# Side-chain substitutions in a minibinder against thioredoxin

The target was thioredoxin from Syntrophaceae.

Target sequence: MDVNQNELRKLAVVTPGLETQSEADFRKALSGGKPMVVDFGSNSCIPCRQLRPVLQTIRKDYAGKLEVLIIDIRNNQKLAAEYQIQMIPTVVFFDPAGKEVFRHQGFMSEEKVKDQLTKMRVV

Starting binder: DELEREIRRLEREIFRELRKLGFRPVRIAQTVLDVSEEDLEEYIEEQRRMGVPESVFELERRNYRLEKEYARKYPHRAEEDFVALQALLRPNQ

Modelled complex:
């Protein structure tokens, strides 16, 4: 690969795990009429970083059918407290009415995420 | 089991000490089987940069050693158990 170290550093900053969502994004999605998957985590948390490519794949595969949000608990402590997040990562699933229907603590494989979405009738 | 009880006692002590310093620790859902000594030191170094004293790290290192001992003794249980690793929320202002 011909990319120098500055270019690699820039790619790392832009590419994996780079975007998280705000509480405002969460509130908008919660009332948006679609099911939603929310990952509560942190950049310094190893299993949290491992989960992000899984959720990026889910977001791609379910585009238009599902909202997928990644919430940094350091920047959203009130929201994390509201949902009683005591362990990270925690993945919370909401139905189209904004009701929490399931949560999982720890890494969650793509297969397990898709299985839960199927139970929620999200094809 | 005395080893499991000691591990949980240390976890409570670590969290208590961190809260006394104004942190709000949040557990990381990770088994000790997935945590190398290098990973542990990476977590400790981040805590050090946030102002956590060495006395807490002595507890964390001791807890890690006990968790590894537990994993050797009960390997199937260790795959299911989460260790006392934590992410720290902002220090007290």
């Amino acid at each position: 690969m011909d990319v120098n170290q500055n270019e690699l550093r820039k790619l790392a900053v832009v590419t994996p795990g780079l975007e998280t969502q705000s509480e405002a994004d969460f509130r908008k999605a919660l009332s948006g009429g679609k099911p939603m998957v929310v990952d509560f985590g942190s950049n310094s948390c190893i299993p949290c970083r491992q989960l992000r490519p899984v959720l990026q794949t889910i977001r791609k595969d379910y585009a238009g059918k599902l909202e997928v949000l990644i919430i940094d608990i350091r920047n959203n402590q009130k929201l994390a407290a509201e949902y009683q997040i005591q362990m990270i990562p925690t993945v919370v699933f909401f139905d189209p009415a904004g009701k929490e229907v399931f949560r999982h603590q720890g890494f969650m494989s793509e297969e397990k995420v898709k299985d839960q979405l199927t139970k929620m009738r999200v094809v | 089991d005395e080893l499991e009880r000691e591990i949980r006692r240390l976890e409570r002590e670590i969290f208590r000490e961190l809260r006394k310093l104004g942190f709000r620790p949040v557990r990381i859902a990770q088994t000790v089987l997935d945590v190398s000594e290098e990973d542990l030191e990476e977590y400790i170094e981040e805590q050090r940069r946030m102002g956590v004293p060495e006395s807490v790290f002595e507890l964390e290192r001791r807890n890690y050693r006990l968790e590894k001992e537990y994993a050797r003794k009960y390997p199937h249980r260790a795959e299911e158990d989460f260790v006392a690793l934590q992410a720290l929320l902002r220090p007290n202002q």

No experimental measurements underlie the structures or binding outcomes described here; both are predictions.

## Contacts around target M87 and R74

With F82I, the complex was predicted to form less readily. The binder's loop phenylalanine had rested against target M87, whereas isoleucine found no lasting partner, suggesting that the shorter, branched side chain could not reach the methionine. Binder Y43 also lost its packing against target I46.

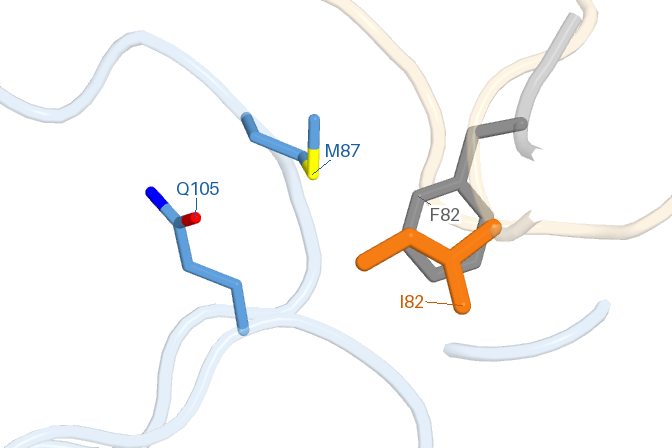
F82I near target M87 and Q105, with the old binder overlaid on the new pose, the old side chain in gray, the new in orange and target residues in blue. Here and below, any dashes link polar atoms that lie close in one sampled model; some don't hold up in repeat predictions, and the text doesn't count them.

The predicted affinity conferred by E46Q and L89F exceeded that of the starting design, and this variant became the current lead. In the binder's second helix, Q46 gave up glutamate's salt bridge to target R74, but packed against target S44 and hydrogen-bonded to its backbone. On the second strand, F89 retained leucine's contacts with target I73 and R74 while exchanging Q77 for S42. A flat ring may suit that surface, although neither substitution was tested alone.

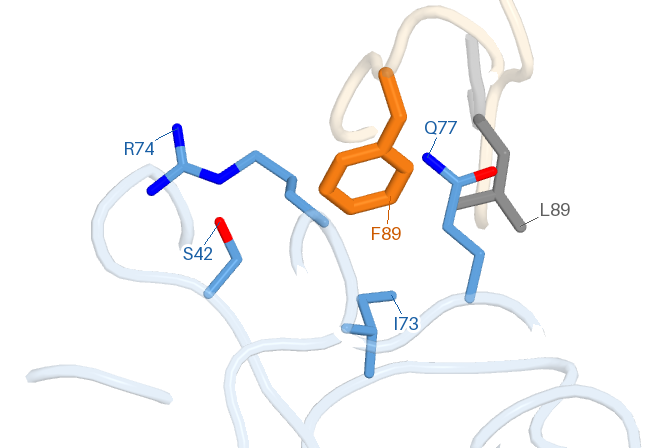
L89F beside target S42, I73, R74 and Q77.

## The strand pairing at target I88

Once A29D and Y43V were in the sequence, predicted affinity was far lower, and no reliable pose emerged. Binder A29 had lain against target M87 and Q105, with a backbone hydrogen bond to I88, while binder Y43 had packed against target I46 and bonded to its backbone. Either burying a charge at the backbone pairing or removing the tyrosine could have been costly.

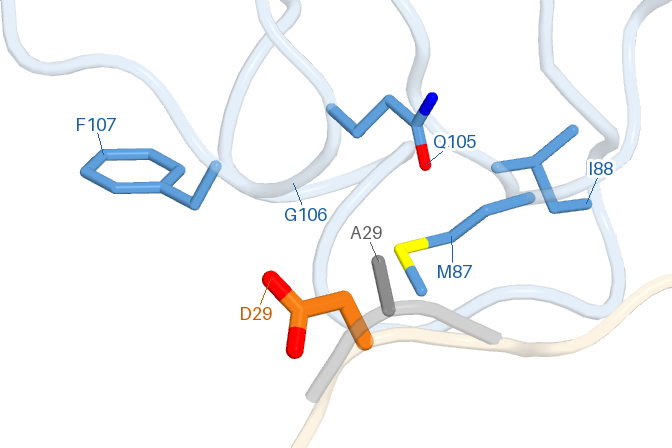
A29D among target M87, I88, Q105, G106 and F107.

In comparison to the current lead, the binder carrying R27L showed a loss of predicted affinity. This first-strand position still contacted target M87 and paired with the I88 backbone, and it added a backbone bond to Q86. The cost may have arisen elsewhere, since binder I28 lost contact with target C45 and binder Q46 lost its bond to target S44.

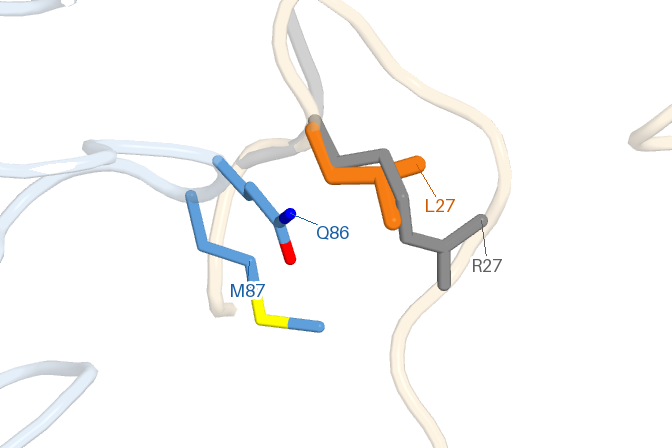
R27L next to target Q86 and M87.

## The helix facing target S44 to R49

In the presence of E42K, Y43H and E45R, modelled binding appeared diminished. Binder E42 had packed against target I46 and formed a salt bridge with R49, which lysine would be expected to repel. Neither K42 nor H43 held a stable contact, and binder position 45 had none before or after. The pose moved and binder D39 left target I46, consistent with a loosened helix.

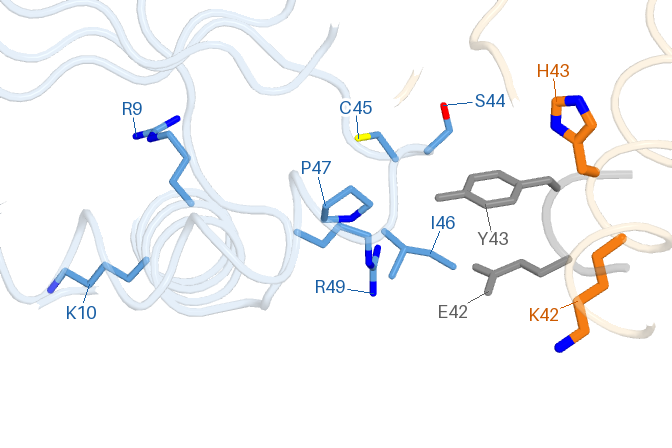
E42K and Y43H with target S44, C45, I46, P47 and R49.

With Q46W, the complex was predicted to form far less readily. No dependable pose was obtained. Glutamine had fitted against target S44 and bonded to its backbone, and the bulky indole probably could not be accommodated there.

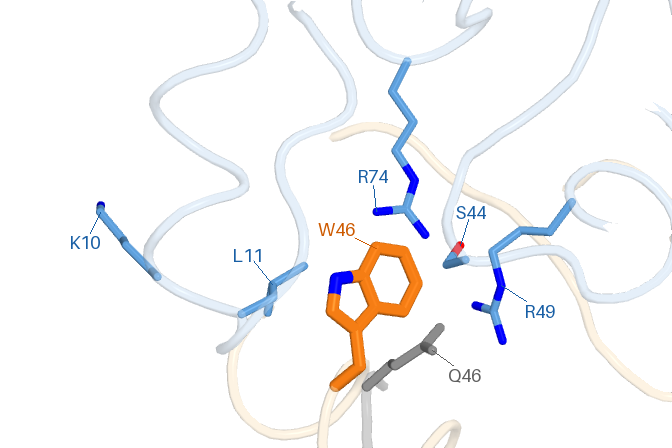
Q46W near target S44, R49 and R74.

## Binder strands and their adjoining loops

The predicted affinity conferred by Q30Y, E67M and F89Y fell far short of the current lead's, and the binder could not be placed with confidence. Binder Q30 had contacted target P47, and F89 had covered target S42, I73 and R74, while E67 in the third helix had no regular partner. A buried hydroxyl at 89 or crowding at 30 were both plausible causes.

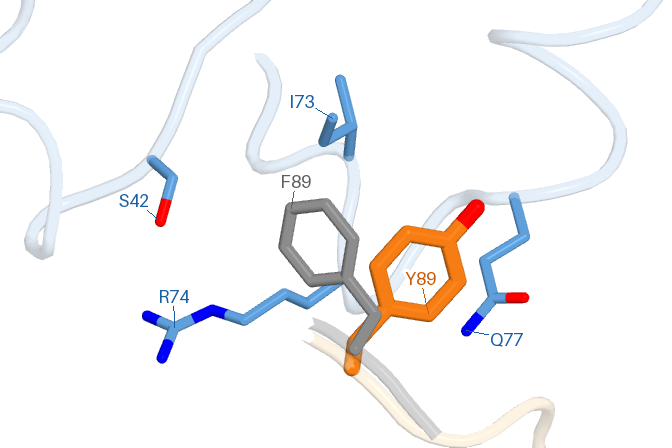
F89Y overlaid on the earlier design's pose, beside target S42, I73, R74 and Q77.

Once R27Y and P91D were introduced, expected affinity was much lower, again without a trustworthy pose. Binder R27 had lain along target M87 at the backbone pairing, whereas P91 only grazed target Q77. A ring may have crowded the pairing, or losing proline may have freed the loop.

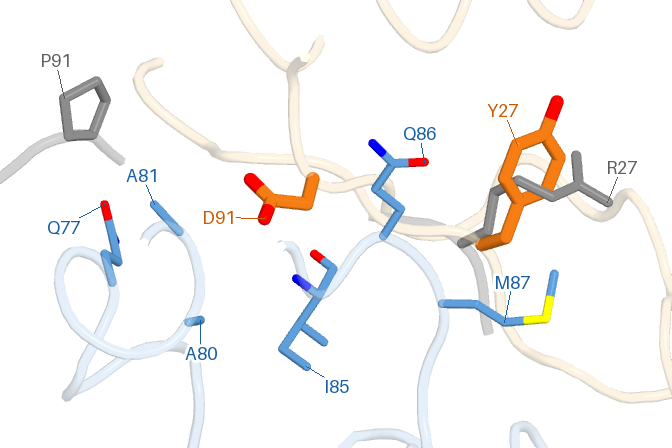
R27Y and P91D with target Q77, I85, Q86 and M87.

Relative to the current lead, the variant carrying I28S, E42V and E80D showed a large loss of predicted affinity. Binder I28 had packed against target C45 and P47, but the small, polar serine merely brushed C45, M87 and I88. V42 lost glutamate's contacts with target I46 and R49, and binder position 80 had no persistent contact in either form. The pose shifted, with binder D39, Y43 and Q46 all losing interactions.

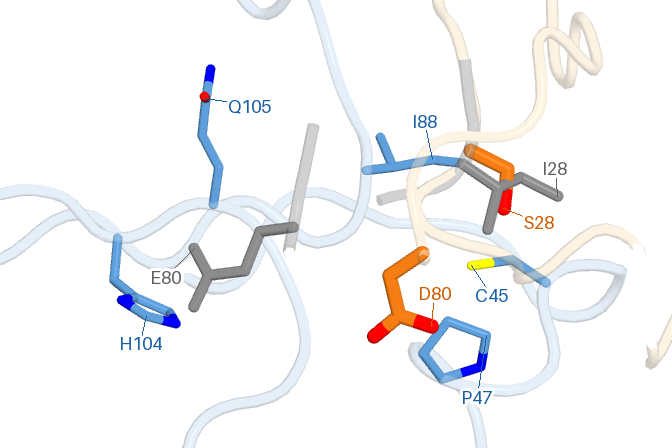
I28S and E80D, shown with target C45, P47, I88 and Q105.

## Contacts around target S44 and C45

In the presence of Q46E and E80Y, predicted binding appeared weaker. E46 recovered the salt bridge to target R74 but lacked the bond to the S44 backbone, while Y80 in the fourth helix made no sustained contact. Glutamine's amide can donate a hydrogen bond where a carboxylate cannot, which may matter more than the charge pair, although an effect of Y80 could not be excluded.

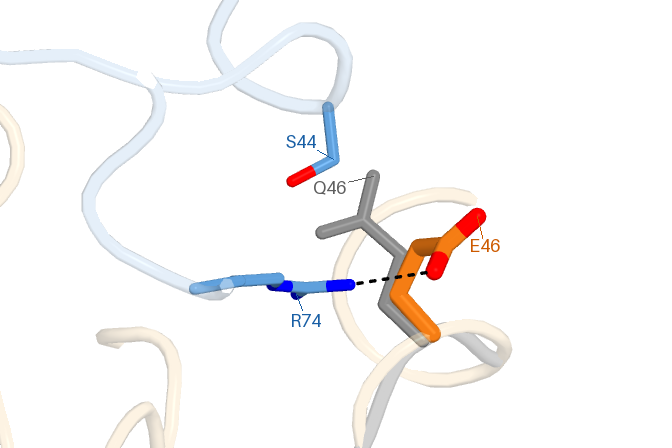
Q46E beside target S44 and R74, with the old binder overlaid on the new pose.

With A87V, the complex was predicted to form more readily, and the variant became the current lead. On the binder's second strand, alanine had scarcely reached target S44 and I88; valine packed against both and against C45. Its two additional methyl groups apparently filled spare room, outweighing the contact that binder I28 lost with target C45.

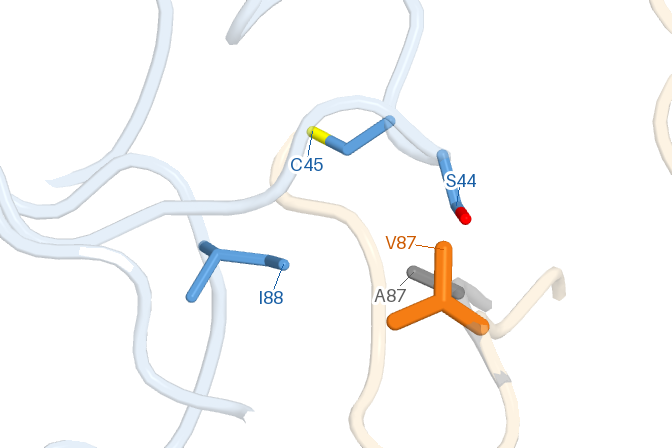
A87V against target S44, C45 and I88.

## The binder's tail and second strand

The predicted affinity conferred by I28V, D34T and N92Q surpassed that of the current lead, and all three were carried forward. V28 contacted target C45 as well as P47, and binder Y43 also reached C45, while T34 lost a backbone bond to target R9. In the tail, N92 had only skimmed target Q77, but Q92 packed against N75 and Q77 and hydrogen-bonded to the backbones of R74 and Q77. Glutamine's extra methylene plausibly supplied the reach, though its contribution was not isolated.

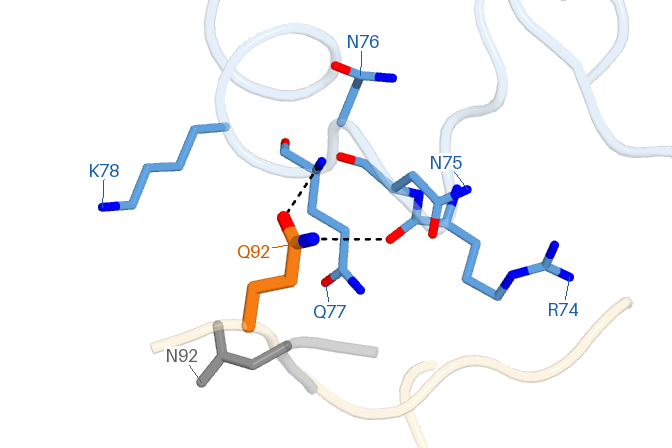
N92Q along target R74, N75, N76, Q77 and K78.

Once Q46E and F89L restored the starting residues at those positions, predicted affinity was lower. E46 regained its salt bridge to target R74, and L89 traded target S42 for Q77. Binder V28 and Y43 both lost contact with target C45, and Q92 lost a bond to target Q77. The Q46 and F89 pair thus seemed to help seat other parts of the binder.

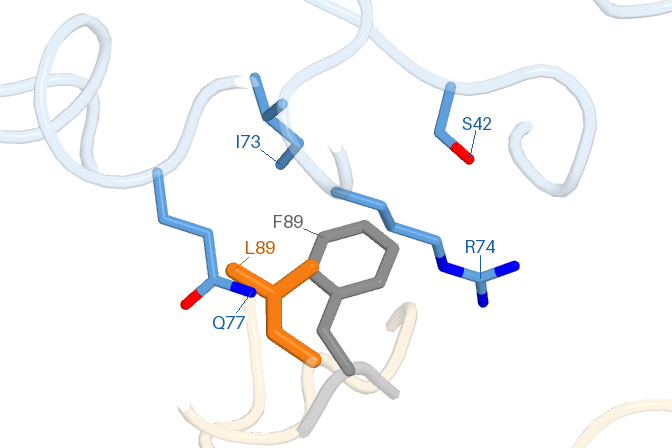
F89L beside target S42, I73, R74 and Q77.

Compared with the current lead, the binder carrying Q46N and V87N showed a steep loss of computed affinity. The shorter N46 still touched target S44 but no longer bonded to its backbone. N87 made hydrogen bonds to target S44 and R74 yet lost valine's contact with C45, and binder F82 left target M87. The new polar bonds apparently did not compensate for these losses.

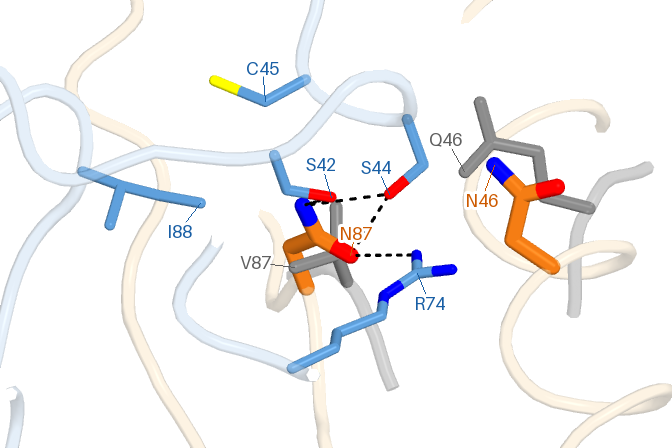
V87N and Q46N among target S42, S44, C45, R74 and I88.

## Contacts across the interface

In the presence of A29I and Q92L, modelled binding appeared greatly diminished. I29 kept its backbone bond to target I88 and its contact with M87, but touched G106 instead of Q105. L92, lacking a side-chain amide, retained only packing against target Q77. Binder E42, Y43 and Q46 each lost a contact, so added bulk at 29 may have displaced the helix while the tail lost its anchoring.

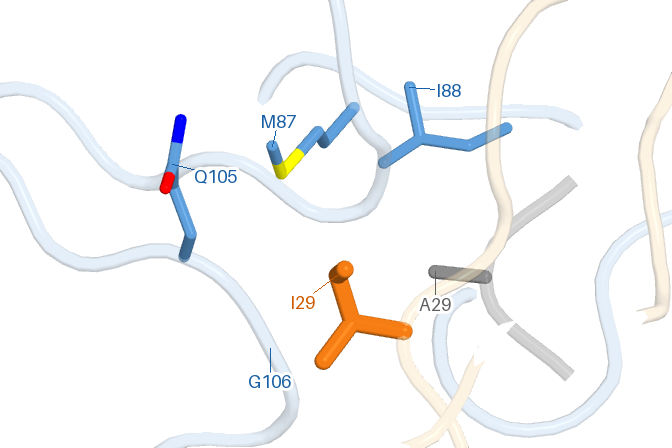
A29I beside target M87, I88, Q105 and G106.

With Y43L and F89I, the complex was predicted to form much less readily. Tyrosine had engaged target C45 and I46, whereas L43 only brushed S44. I89 made just a glancing contact with target R74, where phenylalanine had spanned S42, I73 and R74. The pose moved, suggesting that these aliphatic side chains could not replace the reach of the two rings.

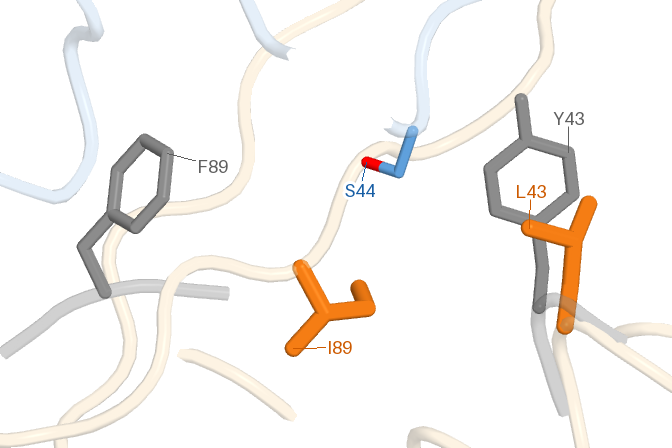
F89I and Y43L with target S44, the old binder overlaid on the new pose.

## What the target favors in a binder

The best design combined I28V, D34T, E46Q, A87V, L89F and N92Q. It was predicted to bind far better than the starting design, with a confidently modelled interface.

Best design: DELEREIRRLEREIFRELRKLGFRPVRVAQTVLTVSEEDLEEYIEQQRRMGVPESVFELERRNYRLEKEYARKYPHRAEEDFVALQVLFRPQQ

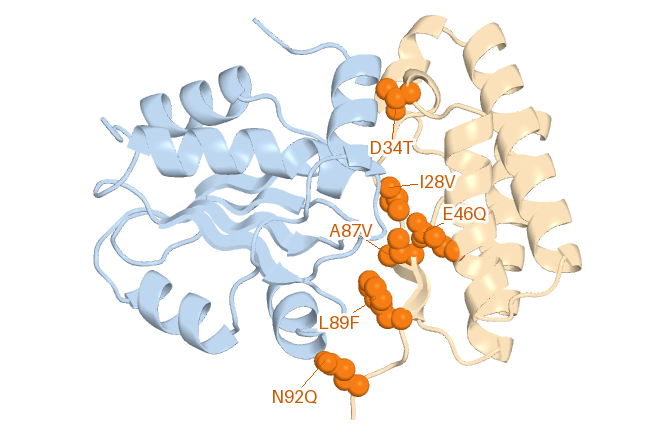
The whole complex, with the target in pale blue, the binder in pale orange and side chains that differ from the start as orange spheres.

The predictions favored backbone pairing of binder R27 and A29 with target I88, with position 29 kept small and F82 resting on target M87. Around target C45, they favored compact nonpolar side chains, namely valine at binder positions 28 and 87. On the helix, they favored an acid at 42 facing target R49, tyrosine at 43 against target C45 and I46, and glutamine at 46 reaching the target S44 backbone. Phenylalanine was preferred at 89, over target S42, I73 and R74, as was glutamine at 92, bonded to the target R74 and Q77 backbones.

The predictions disfavored leucine at 27, isoleucine at 82 and tryptophan at 46. On the less certain evidence of combined substitutions, they also argued against charge or bulk at 29, polar residues at 28 and 87, loss of the acid at 42 or the rings at 43 and 89, and giving up the amide at 46 for a salt bridge.